A phenylalanine in a surface loop was the most distinctive residue of this site on the YbhB/YbcL family Raf kinase inhibitor-like protein from Halobacteriales. The site also included charged strands and a glutamate-rich helix.

Target sequence: MRRRHFVQTLGVSALVGNAGCIGQSDDTTSTFDVSSPAFSSGGELPSRFTCDGNGVSPPFVIERVPEPTAALAVTAEYDGGVFSQPVFWTLWNVPPETERIPAGLPREPALDTLGGARQGTQPPNEPGYEPPCPPAGQPYEHRFQVYALGEKLSIEGETEQEEASETIANALIASTRITVDYTHPAETES

Starting 84-residue minibinder: MFISLKDLEQSIKFVEEALKESGDPEFKIIAKKVEIAKEMVKSGKFTKEDNKDLARYLYRQALYYLELRKYKPFFKYLFRKYSR

Predicted starting complex, target first:
Amino acid sequence: MRRRHFVQTLGVSALVGNAGCIGQSDDTTSTFDVSSPAFSSGGELPSRFTCDGNGVSPPFVIERVPEPTAALAVTAEYDGGVFSQPVFWTLWNVPPETERIPAGLPREPALDTLGGARQGTQPPNEPGYEPPCPPAGQPYEHRFQVYALGEKLSIEGETEQEEASETIANALIASTRITVDYTHPAETES
Amino acid sequence: MFISLKDLEQSIKFVEEALKESGDPEFKIIAKKVEIAKEMVKSGKFTKEDNKDLARYLYRQALYYLELRKYKPFFKYLFRKYSR
Repeated sequence: MRRRHFVQTLGVSALVGNAGCIGQSDDTTSTFDVSSPAFSSGGELPSRFTCDGNGVSPPFVIERVPEPTAALAVTAEYDGGVFSQPVFWTLWNVPPETERIPAGLPREPALDTLGGARQGTQPPNEPGYEPPCPPAGQPYEHRFQVYALGEKLSIEGETEQEEASETIANALIASTRITVDYTHPAETES
Repeated sequence: MFISLKDLEQSIKFVEEALKESGDPEFKIIAKKVEIAKEMVKSGKFTKEDNKDLARYLYRQALYYLELRKYKPFFKYLFRKYSR
């Protein structure tokens, strides 16, 4: 379903010559469409992607990438406090034609099965998806940021997440995000 | 050696410009965190650790969001100065 059909249907947000009439930034059809088959933005992160389950990376479906995209990237963090945002995943050089990033990517610095994509490190310094394990008993927002890059990155797998994120940013042409809440359960009753 | 109130106010202005550009509600959240930092500074509750964390946080937002890209040099300066 494309947003442009609203222009013809005279929805309550009629676009012609009034609200949104400029049509450049707001009227642009989405050029970067990413979703997860396992969760929806504004929903919950299933425990299988956390320390309370199998701890595997989540899957993503890429339906549209902007032109010109030469590579895709993903970072993941959660909002761990007022100013604290633990990063738990960095992934880059996913081929731009990729339609699906499968769940459960191996914890390797290089992913031959994903077109030579690379994964960085974050504490405790192991490459790949570190299952989030926020403080117990409270919900924390988890963000999966997905990036369209104008060039493939030359940094090696195991690059530390701050350097990887800076390198991603230098090539960034568009980004989108999926946000979900997760509450690590209070410790088991004893 | 804390981020000055002037630089915190400038950070909010840059984030508000990003909000005007796209309307993305995430920029409201970012601005609110910087306002919290301002209040903590004024009340004497802003620690050295908060200062490091905020500098890192703001620089990450400039890495994540294209609307903040043109302000990246400012946030990188804060990060390099205060997050060591």

All structures and outcomes described here were computed, not measured. Initially, the binder's second and third helices gathered around target Phe83, while its third and fourth met the target's helix. Each step mutated the baseline, the best binder so far, and only improvements were carried forward.

## Step 1: Glu26→Phe

Binder Glu26, in helix 2, formed a salt bridge with target Arg143. As a variant of the baseline, Glu26→Phe was a weaker predicted binder. The ring lay against Arg143, but this packing apparently did not repay the loss of a polar interaction.

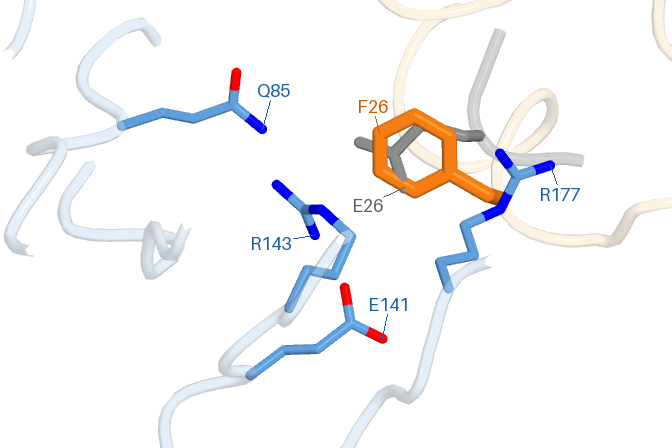
Glu26→Phe, with the old side chain gray, the new one orange, and target Gln85, Glu141, Arg143 and Arg177 blue. In every panel, a dashed line is a polar contact in that particular model; only those that persist from model to model count as bonds in the text.

## Step 2: Lys72→Phe

In helix 4, binder Lys72 hydrogen-bonded to target Asn170. The Lys72→Phe variant lost predicted affinity. Phenylalanine found no lasting partner, probably because its side chain could not donate a hydrogen bond.

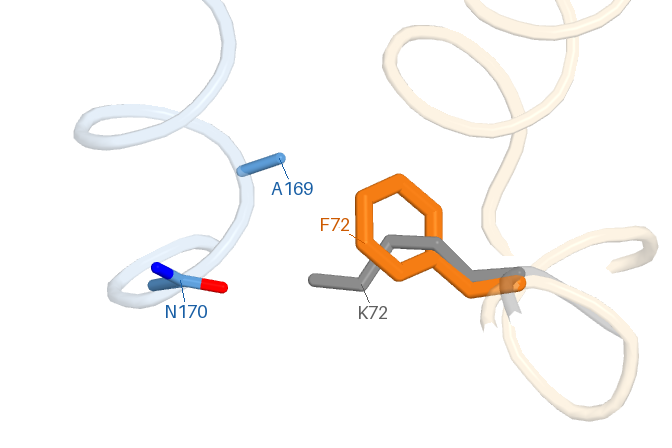
Lys72→Phe beside target Ala169 and Asn170.

## Step 3: Asp53→Glu

Binder Asp53, in helix 3, rested against target Phe83. Asp53→Glu disfavored modelled binding. Glutamate kept the contact and binder Tyr57 also reached Phe83, so the contacts did not explain the decline.

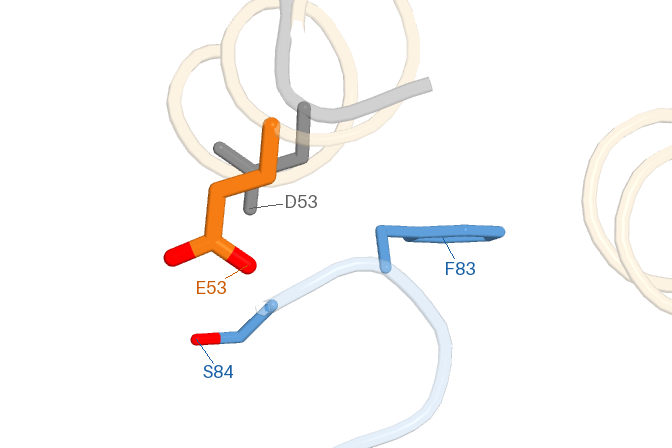
Asp53→Glu with target Phe83 and Ser84.

## Step 4: Asp50→Arg

One turn earlier, binder Asp50 also bordered target Phe83. With Asp50→Arg, affinity was expected to decrease. Arginine only grazed the ring, which lost binder Met40 while gaining Tyr57. The long, oppositely charged side chain may have disturbed the pocket.

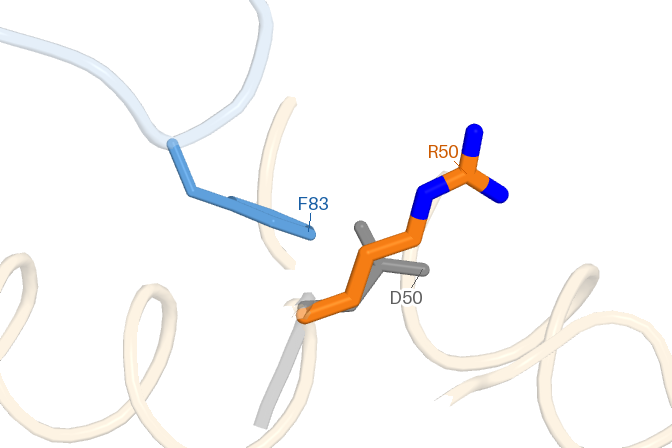
Asp50→Arg near target Phe83.

## Step 5: Phe46→Trp

Phe46 met target Phe83 from a binder loop. Phe46→Trp gave a weaker predicted binder than the baseline. Tryptophan still touched Phe83, but binder Asp50 no longer did, suggesting that the larger ring crowded the pocket.

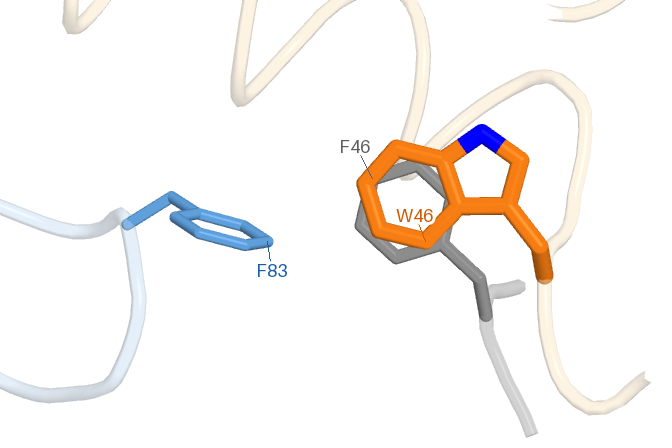
Phe46→Trp beside target Phe83.

## Step 6: Glu26→Met, Asp53→Leu and Leu54→Lys

Binder Glu26 paired with target Arg143, while Asp53 and Leu54 flanked target Phe83. The triple variant lost a great deal of predicted affinity and could not be placed reliably on the target. Putting a lysine into hydrophobic packing was a plausible cause, although no mutation was isolated.

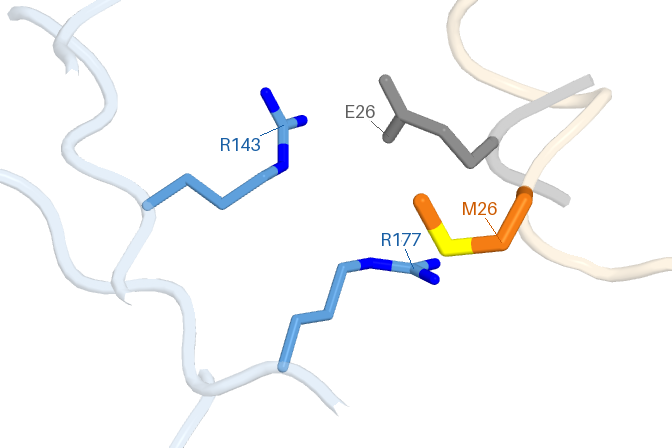
Glu26→Met with target Arg143 and Arg177, the variant superimposed on the earlier pose.

## Step 7: Lys72→Arg

Binder Lys72, the hydrogen-bond partner of target Asn170, was next exchanged for arginine. This mutation favored modelled binding and entered the baseline. Arg72 lay against target Ala169, and binder Tyr59 gained packing with target Glu166. Arginine probably offered a broader contact surface while retaining the polar character that phenylalanine lacked.

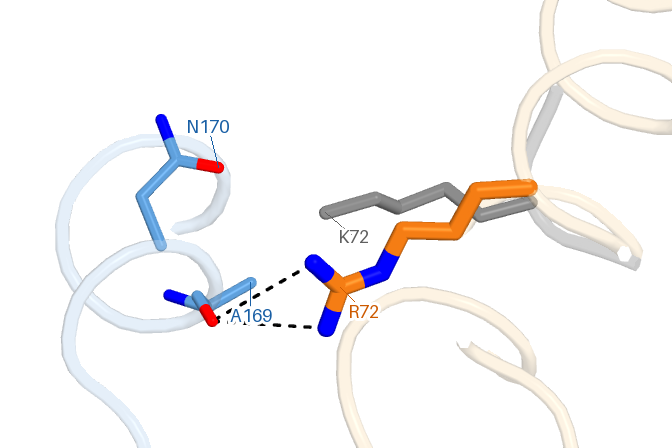
Lys72→Arg with target Ala169 and Asn170.

## Step 8: Leu63→Arg

Binder Leu63, in helix 3, nestled against target Ser165, Glu166 and Ala169. With Leu63→Arg, affinity was expected to fall sharply. Arginine retained only Ala169, binder Tyr59 lost target Glu166, and the salt bridge to target Glu162 passed from binder Arg56 to Arg60. Despite the nearby acids, this spot seemed to prefer compact hydrophobic packing.

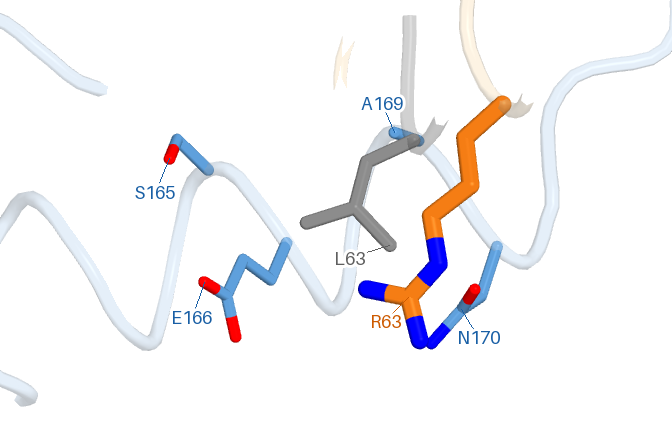
Leu63→Arg among target Ser165, Glu166, Ala169 and Asn170.

## Step 9: Glu26→Tyr, Ile29→Lys and Tyr64→Leu

Binder Glu26 paired with target Arg143, and Ile29 had no stable partner. Binder Tyr64, ending helix 3, hydrogen-bonded to target Glu77 and Ser175 and touched Tyr147. The combination was a much weaker predicted binder.

Tyr26 lay against target Arg143 and Arg177, and Leu64 kept contact with Tyr147. Lys29 formed salt bridges with target Asp79 and Glu141 but approached the positive Arg143. That repulsion, or the loss of hydrogen bonds to target Gln85 and Glu166, may have outweighed the gains.

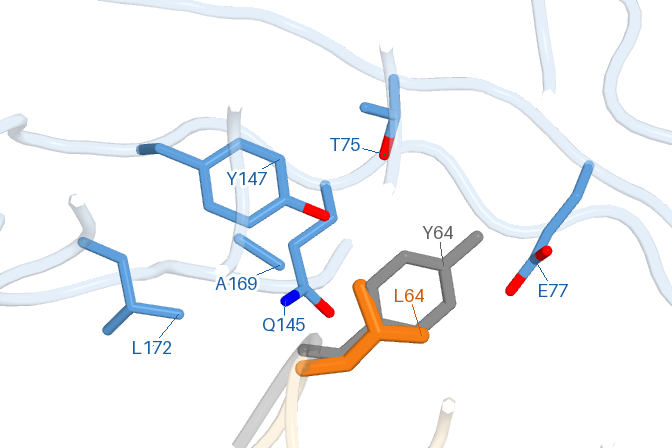
Tyr64→Leu with target Thr75, Glu77, Gln145 and Tyr147.

## Step 10: Arg60→Pro

Binder Arg60 paired with target Glu77 and hydrogen-bonded to the backbone of target Gln85. The Arg60→Pro variant lost modelled affinity. Both contacts vanished, as did the bond from binder Tyr64 to Glu77. Beyond removing these polar links, proline may have strained helix 3.

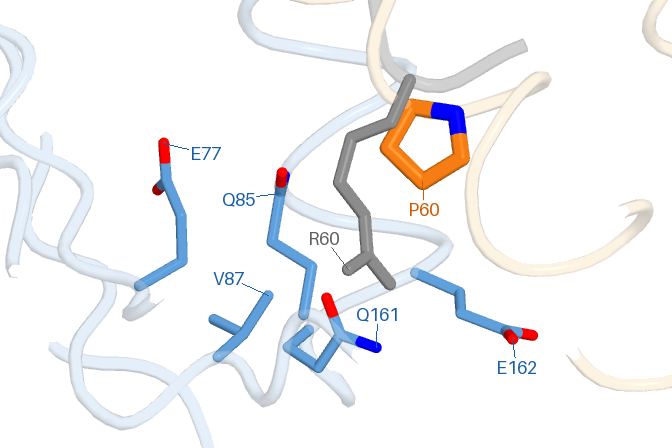
Arg60→Pro near target Glu77, Gln85 and Val87.

## Step 11: Arg69→Gln

From helix 4, binder Arg69 hydrogen-bonded to the backbone of target Ala169 and Leu172. Arg69→Gln favored predicted binding and was retained. Glutamine kept the Ala169 bond, and binder Tyr64 gained a backbone hydrogen bond with target Gln145, although binder Arg56 lost target Glu162. The shorter side chain perhaps let the binder settle against the strands.

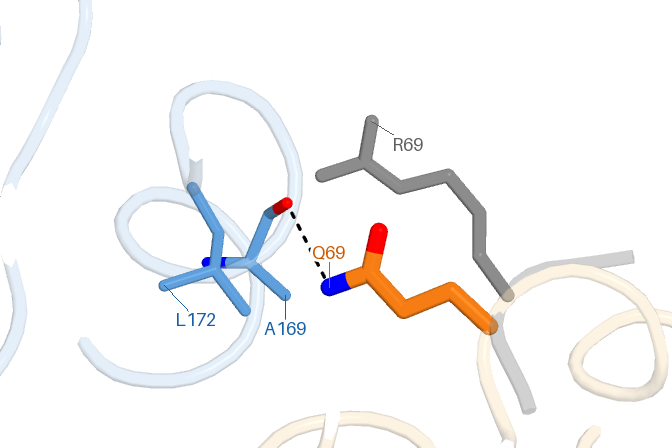
Arg69→Gln beside target Ala169 and Leu172.

## Step 12: Asp24→Leu

Asp24, in a binder loop, formed a salt bridge with target Arg177. With Asp24→Leu, computed affinity dropped steeply. Leucine made no lasting contact, the binder shifted, and its Glu26 lost target Arg143 and Arg177. The aspartate probably anchored this region to the basic patch.

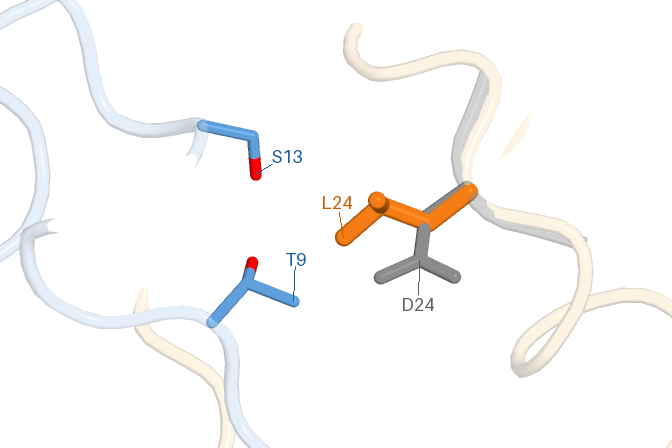
Asp24→Leu with target Thr9 and Ser13, the old binder superimposed on the new pose.

## Step 13: Tyr64→Leu, Tyr65→Asn and Arg72→Lys

Binder Tyr64 engaged target Glu77, Gln145, Tyr147 and Ser175; the adjacent loop residue Tyr65 met target Arg143 and Gln145; and Arg72 now bonded to target Asn170. The variant was predicted to bind about as well as the baseline, which stayed unchanged.

Leu64 lay against target Tyr147, Ser165 and Ile168, whereas Asn65 and Lys72 made only glancing contacts. Gains and losses may have cancelled.

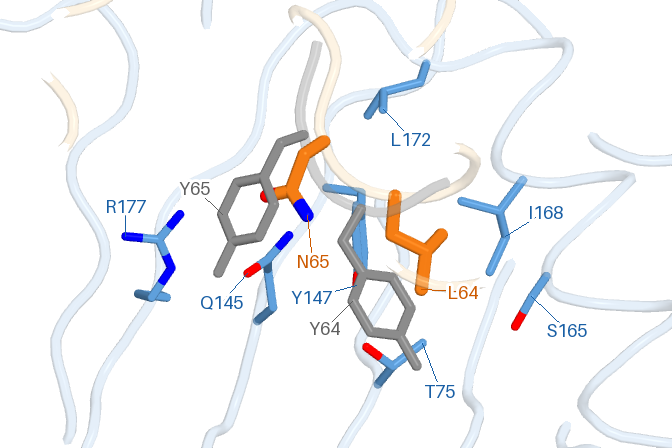
Tyr64→Leu and Tyr65→Asn with target Gln145, Tyr147, Ser165, Ile168 and Arg177.

## Step 14: Leu54→Lys, Arg60→Tyr and Leu63→Trp

Along binder helix 3, Leu54, Arg60 and Leu63 contacted target Phe83, Gln85 and the acidic helix, respectively. This variant suffered a large loss of predicted affinity, and no reliable arrangement emerged. A buried charge and added bulk could both have contributed, but their effects were inseparable.

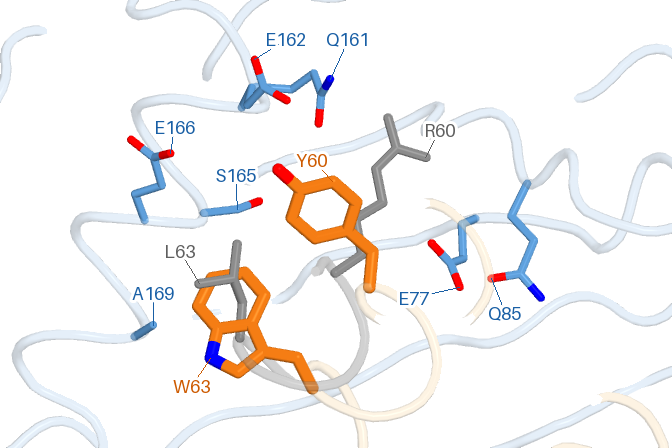
Leu63→Trp and Arg60→Tyr with target Glu77, Gln85, Ser165 and Glu166, the variant overlaid on the earlier pose.

## Step 15: Glu26→Tyr, Gln61→Asn and Tyr64→Leu

Binder Glu26 contacted target Arg143 and Arg177, Gln61 in helix 3 bonded to target Gln85, and Tyr64 lay on the target's strands. Together, the mutations favored modelled binding, and all three joined the baseline.

In a shifted pose, Tyr26 rested on Arg143 and hydrogen-bonded to Gln85, as did Asn61. Leu64 touched target Thr75 and Glu77, with backbone hydrogen bonds to Gln145 and Tyr147, and binder Asp24 gained a salt bridge to Arg143. Tyrosine's hydroxyl may have supplied what Phe26 lacked. The contrast with step 9 cast suspicion on Lys29, although binder positions 61 and 69 also differed.

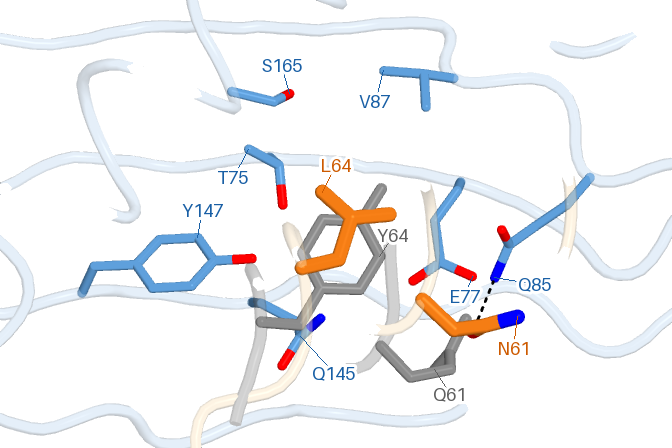
Tyr64→Leu and Gln61→Asn with target Thr75, Glu77, Gln85, Gln145 and Tyr147.

## Step 16: Phe79→Lys

Binder Phe79, in helix 4, leaned on target Glu162. With Phe79→Lys, affinity was expected to stay about level, and the baseline stood. Lys79 formed a salt bridge with Glu162 while binder Arg56 lost its own, apparently an even exchange.

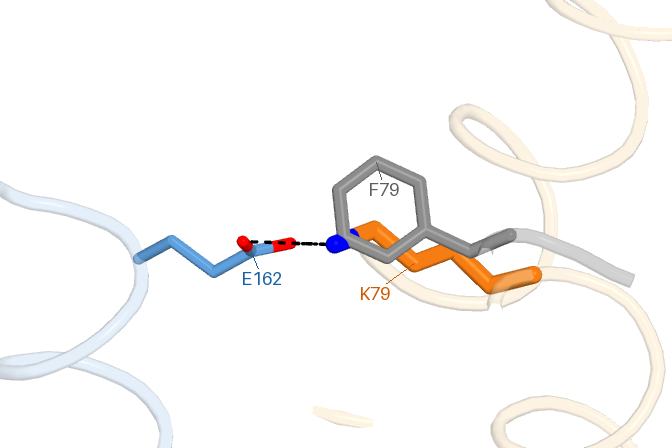
Phe79→Lys beside target Glu162.

## Step 17: Tyr65→Asn

Binder Tyr65 hydrogen-bonded to target Glu77 and lay against Arg143, Gln145 and Arg177. Tyr65→Asn was a comparably effective predicted binder and was not adopted. Asparagine hydrogen-bonded to Gln145 and Arg177, perhaps compensating for the missing ring.

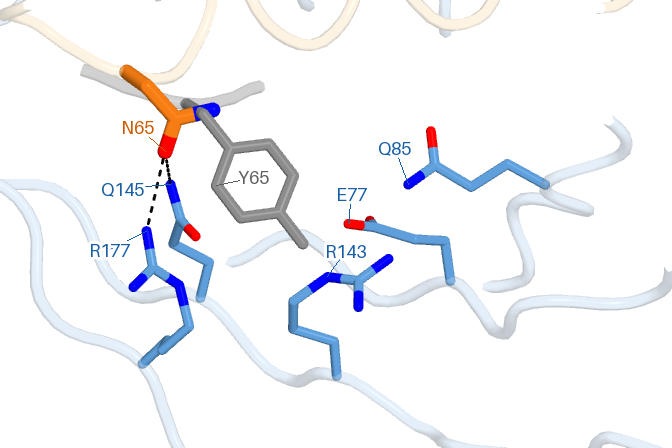
Tyr65→Asn among target Glu77, Arg143, Gln145 and Arg177.

## What the predictions favored

The best design came from step 15 and carried Glu26→Tyr, Gln61→Asn, Tyr64→Leu, Arg69→Gln and Lys72→Arg. It was predicted to bind far better than the starting design, with a confidently modelled interface.

Final sequence: MFISLKDLEQSIKFVEEALKESGDPYFKIIAKKVEIAKEMVKSGKFTKEDNKDLARYLYRNALLYLELQKYRPFFKYLFRKYSR

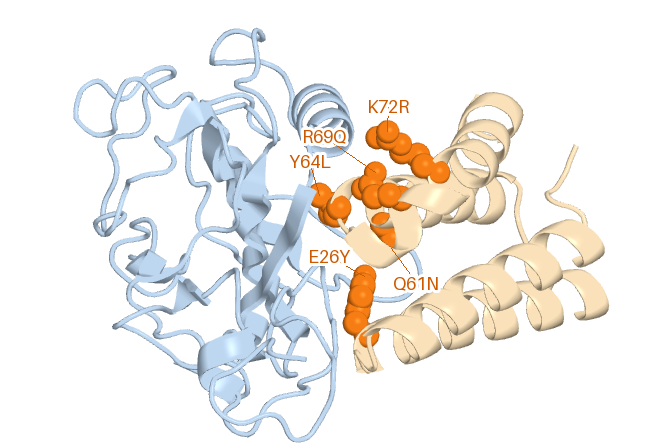
The final complex, with the target pale blue, the binder pale orange and the mutated side chains as orange spheres.

Around target Phe83, the predictions favored the binder's original pocket, including Phe46, Asp50, Asp53 and Leu54. They also favored an acid at binder position 24 facing target Arg177, and arginine at 60 reaching the backbone of target Gln85. Against the target's helix, they preferred leucine at binder position 63, glutamine at 69 and arginine at 72. Binder Tyr26, Asn61 and Leu64 were supported only as a set, while positions 65 and 79 tolerated either a ring or a suitable polar side chain.

The changes to avoid were larger side chains around target Phe83, proline at binder position 60, arginine at 63, and purely hydrophobic replacements for the polar contacts at 24, 26 and 72.